Designing a nanobody against a PqqD family protein

A surface that mixes hydrophobic and charged side chains poses a chemical problem: a binder has to cover the greasy parts without stripping water from charges it cannot pair. The site studied here, on a PqqD family protein from Candidatus Gottesmanbacteria, was such a surface, formed mostly by helices and a strand. All structures and binding outcomes below were computed by a model, and none was measured.

Target sequence: MGWAHHISRGKVMKKITVNKGFVSRKLGKKTMIFDGEKSLLITLNETASEIFKRLLKGEGKEEITLFLKSEYGLNNDTAKRDVDDFLKVLAKENIISIGNKADHG

Starting nanobody: QVQLVESGGGLVRTGGSLRLSCAASGSTLIRATMKWYRQAPGLQREWIATIDSDGSTSYASSVEGRFTGSRENEETVYLYLNNLEPEDTAVYYCEVSTPFIGGTYWGQGTQVTVSS

This is the structural model for those sequences.
């Protein structure tokens, strides 16, 4: 299911689009992501699952960073790094696309 | 799934050296921690080294000073085995984990045999 983007107030926002062609299932506190055509299977731990869930709802990096700080007591640099690094994983696996341009679909 | 392949094992004389490699594939690894274990026949698997995502290392007392771990990149680490002794004979295994991926992953192992 493709998501266009969420416009938040503030500075420049990157657009995060969730690509099509994979299936995800929540299993307890974890999430399984797979794409049978690419033989992709990833099991996300609890924290990554929460980030992923919020991405699917259209939350941006700033919103998710704030969530991690409040829910897990992380300092800002740690929370921001965790979000950025996880997005890199998802982008490299072609689960999301990150762009500086307007809507992808 | 993550797949791990250990390599570099073989037969070596006492006092010899080997370099083991562990290469991960199948999923993108960011901030991965790689650990080395070994299992001698009839014994339990023993942790011997950890190579953190920033390249920092720690070792079990049984190998400290003789074994050195290093990280080439996010998917590949090495373990340099120096001054090998017959007691180091074992199958050596690599394990990987990340802050995002649930579970841990192991390879098939690579055999190291140290002869007198």
């Amino acid at each position: 299911m493709g998501w266009a983007h969420h416009i938040s107030r503030g500075k420049v926002m990157k657009k995060i689009t969730v690509n099509k062609g994979f299936v995800s299932r929540k299993l307890g506190k974890k999430t399984m992501i797979f794409d049978g055509e690419k033989s992709l299977l990833i099991t996300l731990n609890e924290t990554a699952s929460e980030i992923f869930k919020r991405l699917l709802k259209g939350e941006g990096k700033e919103e998710i960073t704030l969530f991690l700080k409040s829910e897990y007591g992380l300092n800002n640099d740690t929370a921001k790094r965790d979000v950025d690094d996880f997005l890199k994983v998802l982008a490299k696996e072609n689960i999301i696309s990150i762009g500086n341009k307007a809507d992808h679909g | 799934q993550v797949q791990l392949v250990e390599s570099g094992g073989g037969l070596v004389r006492t006092g010899g050296s080997l370099r083991l490699s562990c290469a991960a594939s199948g999923s993108t690894l960011i901030r991965a921690t790689m650990k080395w274990y070994r299992q001698a026949p009839g014994l339990q698997r023993e942790w011997i080294a950890t190579i953190d995502s920033d390249g920092s290392t720690s070792y079990a007392s049984s190998v400290e000073g003789r074994f050195t771990g290093s990280r080439e990149n996010e998917e590949t680490v090495y373990l340099y085995l120096n001054n090998l002794e017959p007691e180091d004979t074992a199958v050596y295994y690599c394990e990987v984990s990340t802050p995002f991926i649930g579970g841990t992953y192991w390879g098939q192992g690579t055999q190291v045999t140290v002869s007198s």

Residues are numbered sequentially along each chain, without an antibody numbering scheme, and all mutations were in the binder. At the start, its CDR1 loop lay against the target helix running from R81 to E93, while CDR3 made backbone hydrogen bonds to target T43 and N45.

Trial 1 combined S27→E, I30→A and R31→M in CDR1. S27 had only grazed the target, I30 had rested on target D85, K88 and V89, and R31 had formed salt bridges with target D82 and D85. The set was predicted to be harmful, and no reliable binding pose emerged. Lost packing and lost charge pairing were both plausible causes.

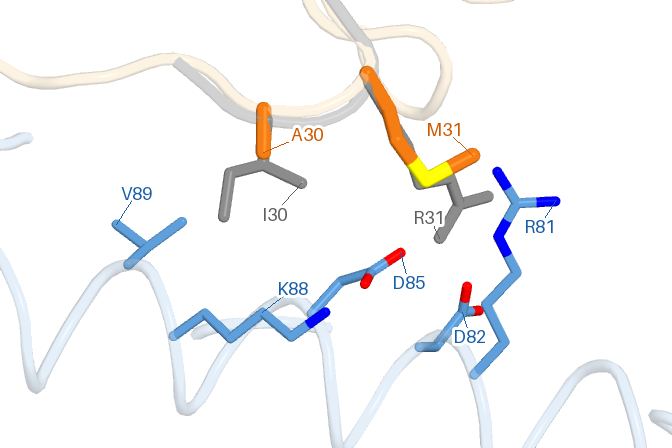
R31→M and I30→A, overlaid on the earlier pose near target D82, D85 and V89, with old side chains gray, new ones orange and target residues blue. Here and below, any dashes link polar atoms that lie close in one sampled model; only those that persist from model to model count as bonds in the text.

Trial 2 made G102→E in CDR3, where glycine had offered only a backbone hydrogen bond to target T43. This was predicted to be helpful and became the best design so far. The glutamate kept that bond, lay against target K30, T43 and N45, and formed a salt bridge with K30. The new charge pair probably outweighed the loss of hydrogen bonds between binder T28 and target E93.

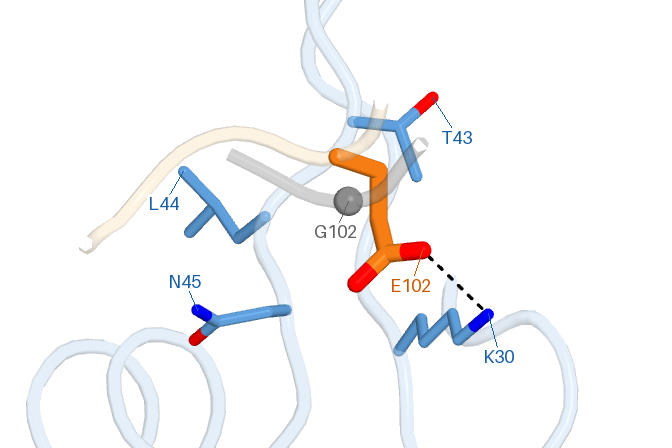
G102→E beside target K30, T43 and N45.

Trial 3 paired R31→E with F100→W. R31 had engaged the target's aspartates, while F100 had sat among target A48, D82, D85 and F86, its backbone bonded to N45. The pair was predicted to be very harmful, leaving no dependable pose. A glutamate facing aspartates would be repelled, though the bulkier ring may also have contributed.

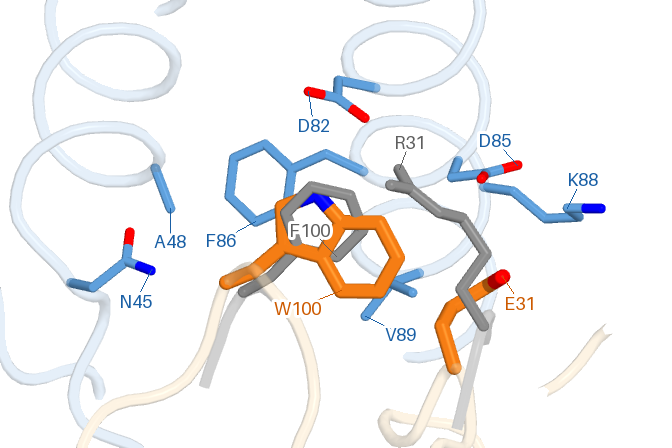
F100→W and R31→E near target D82, D85 and F86.

Trial 4 introduced T28→I and P99→R. T28 had touched target E93, and P99 had made a backbone hydrogen bond to target N45. The model predicted the pair to be helpful, and both were carried forward. I28 made no lasting contact, but R99 kept the backbone bond and added a salt bridge to target D82. Binder E74 also paired with target K88. Arginine beside an acidic patch was the likelier benefit, although neither mutation was tested alone.

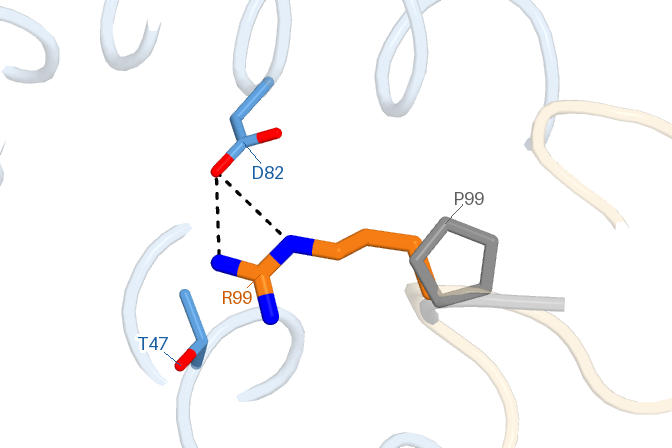
P99→R near target T47 and D82.

Trial 5 brought together S27→M, M34→R and F100→Y. S27 now touched target V89 and K92 and hydrogen-bonded to E93, M34 had no regular target contact, and F100 now also reached target V89. The prediction was strongly harmful, with no credible pose. The cause could not be assigned to any one of the three.

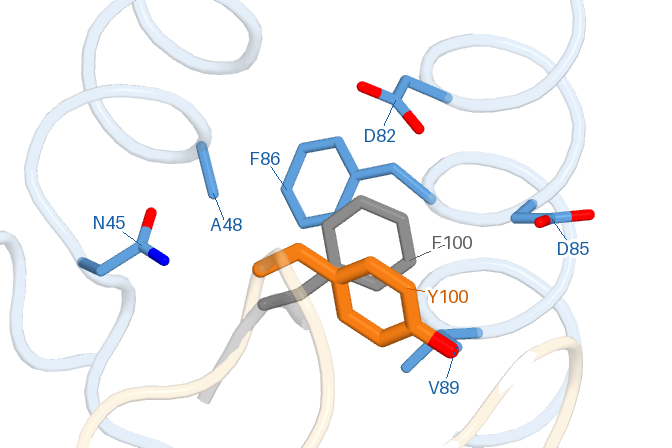
F100→Y among target A48, D82, F86 and V89.

Trial 6 tested F100→R alone, replacing the ring that lay against target A48, F86 and V89. It was predicted to be very harmful, and the model found no convincing complex. Despite the nearby aspartates, this partly hydrophobic spot apparently suited a ring better than a flexible, charged chain.

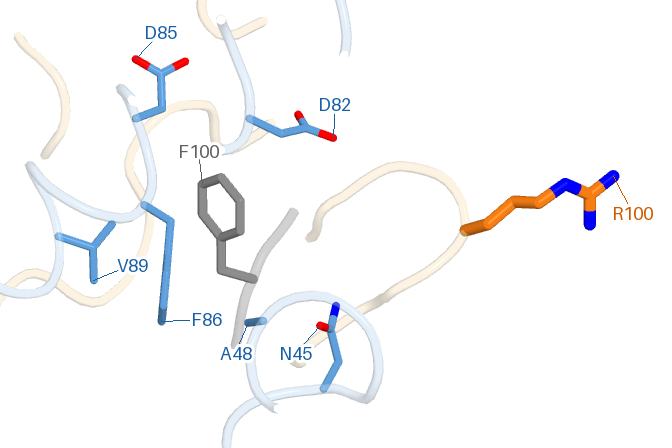
F100→R, overlaid on the earlier pose near target A48, F86 and V89.

Trial 7 combined M34→R, at a position without steady target contact, and F100→Y, at the ring beside target F86. This too was predicted to be severely harmful and gave no reliable pose. S27→M was therefore unnecessary for such a loss, but either remaining mutation could have caused it.

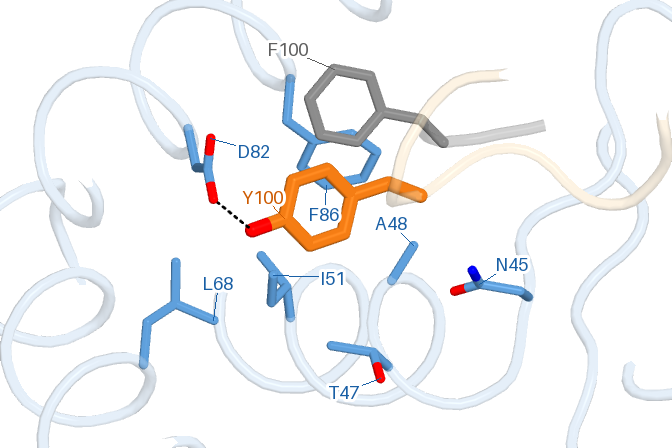
F100→Y near target A48, I51, D82 and F86.

Trial 8 made T104→S, removing a methyl group from a CDR3 residue that had no persistent target contact. The change was predicted to be harmful. Serine made no steady contact either, while binder S27 lost its packing against target V89 and E93, and binder E74 lost its salt bridge to K88. The contacts did not explain how the effect spread.

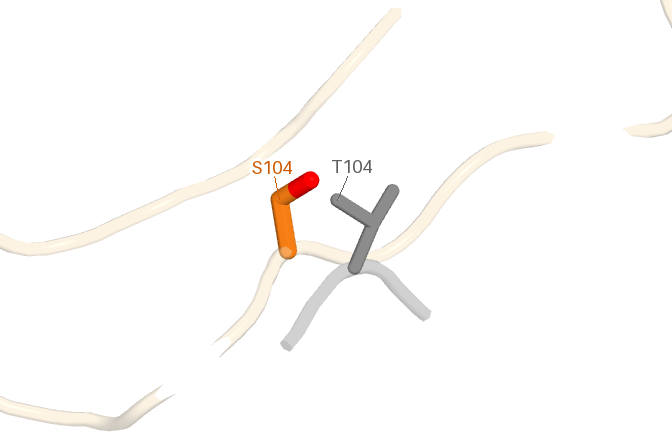
T104→S, with no target residue close enough to be drawn.

Trial 9 joined S27→M, F100→Y and T104→S. S27 had hydrogen-bonded to target E93, F100 had packed between target A48, F86, V89 and the aspartates, and T104 had stood clear. Together they were predicted to be helpful, giving a new best design so far. M27 lay against target I42 and E93, and Y100 against I42, F86 and V89, still bonded to N45 through its backbone. Binder I28 gained contact with target K92 and a backbone hydrogen bond to E93, while S104 stayed clear.

Better coverage of the hydrophobic I42 may have offset several lost salt bridges, including that from binder R31 to target D82. In hindsight, M34→R became the main suspect in trials 5 and 7, perhaps because this position usually points into a nanobody's core. Yet T104→S, unfavorable alone, was part of this gain, so context evidently mattered.

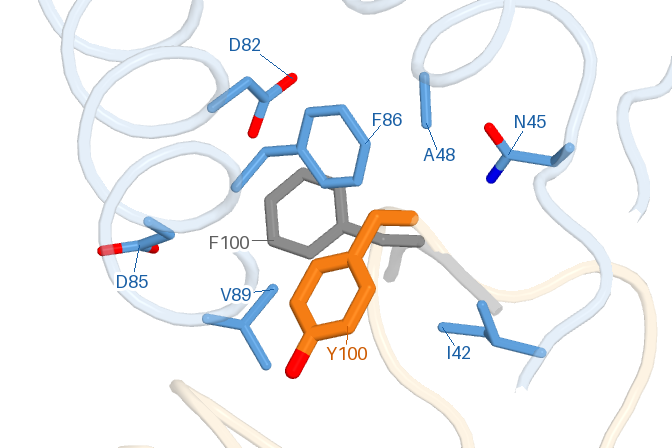
F100→Y among target I42, F86 and V89.

Trial 10 applied I28→L, R31→L and Y100→W. I28 had touched target K92 and E93, R31 had paired with target D85, and Y100 had covered target I42, F86 and V89. The combination was predicted to be very harmful. L28 reached target I42, V89 and I95, and W100 traded I42 for A48 and the aspartates. L31 touched D85 without balancing its charge, and binder R99 took over that salt bridge, close to the like-charged target R81. The added hydrophobic contact apparently could not make up for these rearrangements.

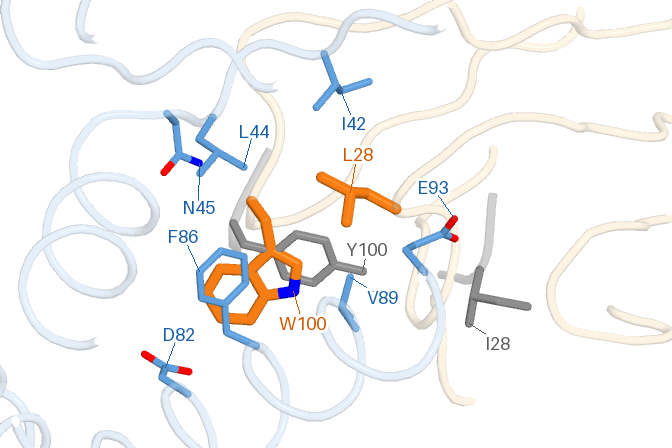
Y100→W and I28→L near target I42, F86, V89 and E93.

Trial 11 made only E102→S, removing the carboxylate paired with target K30. The model predicted this to be strongly harmful and settled on no clear pose. Serine could in principle still make the backbone bond to target T43, so the glutamate side chain seemed to be what counted, as in trial 2.

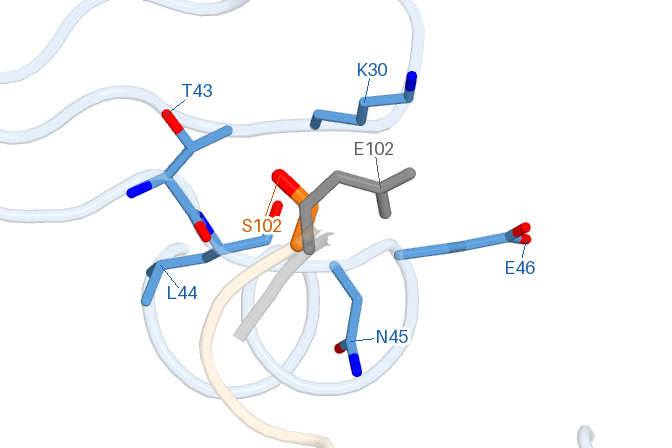
E102→S, overlaid on the earlier pose near target K30, T43 and N45.

Trial 12 tested R31→F, where arginine had lain against target R81 and formed a salt bridge with D85. This was predicted to be very harmful, with no trustworthy pose. A ring could not pair with the aspartate, which suggested that the positive charge was worth having even close to R81.

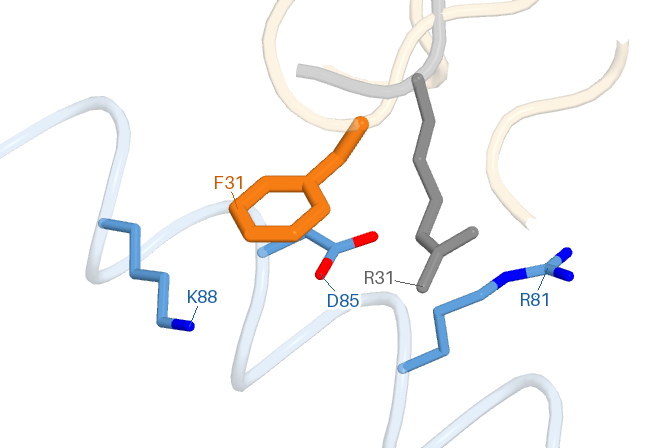
R31→F beside target R81, D85 and K88.

Trial 13 combined I28→T, Y100→R and Y105→W. I28 had met target K92 and E93, Y100 had covered the hydrophobic patch, and Y105 had just brushed target L41 and I42. The predicted effect was severely harmful, and no reliable complex formed. Given trial 6, arginine at position 100 may have been enough to explain it.

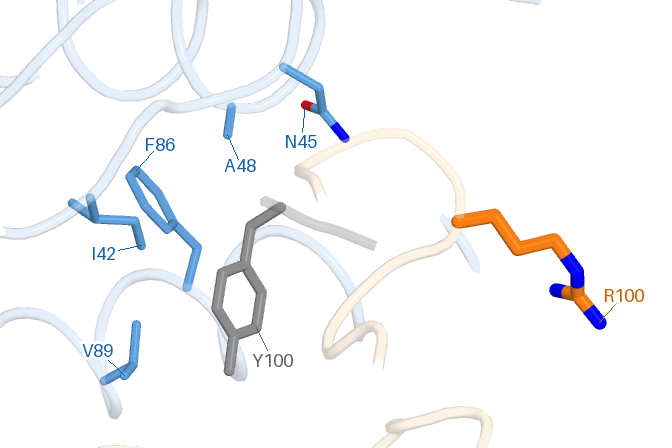
Y100→R, overlaid on the earlier pose near target I42, F86 and V89.

Trial 14 made M27→K, I30→N and Y100→Q. The old residues had rested on target I42 and E93, on D85 and V89, and on I42, F86 and V89, respectively. The set was predicted to be very harmful, leaving the pose uncertain. Each mutation put a polar group against hydrophobic surface, probably at a cost, though their shares were unknown.

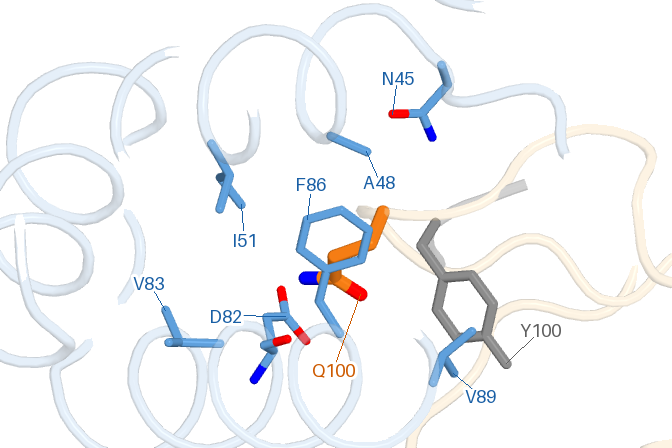
Y100→Q near target A48, F86 and V89.

Trial 15 introduced I30→M, R31→M and E102→L. I30 had touched target D85 and V89, while R31 and E102 had paired with target D85 and K30. A strongly harmful effect was predicted, without a dependable pose. Losing both charge pairs was the likely reason, in keeping with trials 11 and 12.

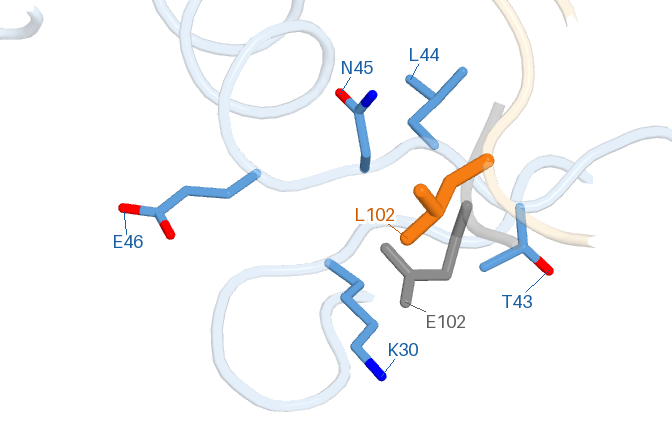
E102→L, overlaid on the earlier pose near target K30, T43 and N45.

Trial 16 paired R99→S with E102→P. These residues had formed salt bridges to target D82 and K30, and backbone bonds to N45 and T43. The pair was predicted to be very harmful and gave no credible pose. Both charges were gone, and proline, which lacks an amide hydrogen, may also have disrupted the backbone pairing.

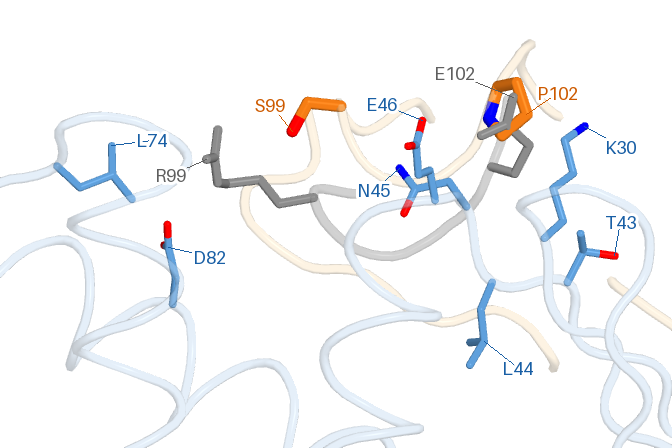
E102→P and R99→S near target K30, T43 and D82.

The best design overall came from trial 9 and carried S27→M, T28→I, P99→R, F100→Y, G102→E and T104→S. It was predicted to bind far better than the starting nanobody, with a confidently modelled interface.

Final nanobody: QVQLVESGGGLVRTGGSLRLSCAASGMILIRATMKWYRQAPGLQREWIATIDSDGSTSYASSVEGRFTGSRENEETVYLYLNNLEPEDTAVYYCEVSTRYIEGSYWGQGTQVTVSS

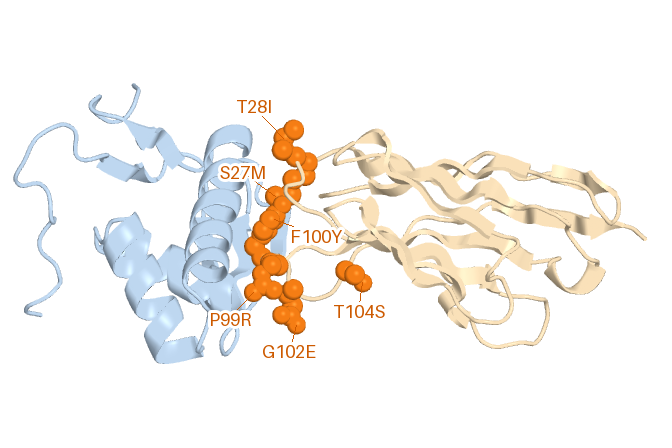
The whole final complex, with the target pale blue, the binder pale orange and side chains that differ from the start as orange spheres.

For this target, the predictions favored a hydrophobic center flanked by matched charges. At the center they favored tyrosine or phenylalanine at binder position 100, against target F86 and V89, with nonpolar side chains at 27 and 30 covering target I42 and V89. Around it they favored glutamate at 102 for target K30, arginine at 31 for D85 and, less certainly, arginine at 99 for D82, along with CDR3 backbone bonds to target T43 and N45. They disfavored removing those charges or putting arginine at 100. Glutamine or tryptophan at 100 and arginine at 34 also appeared best avoided, although these were only tried alongside other mutations.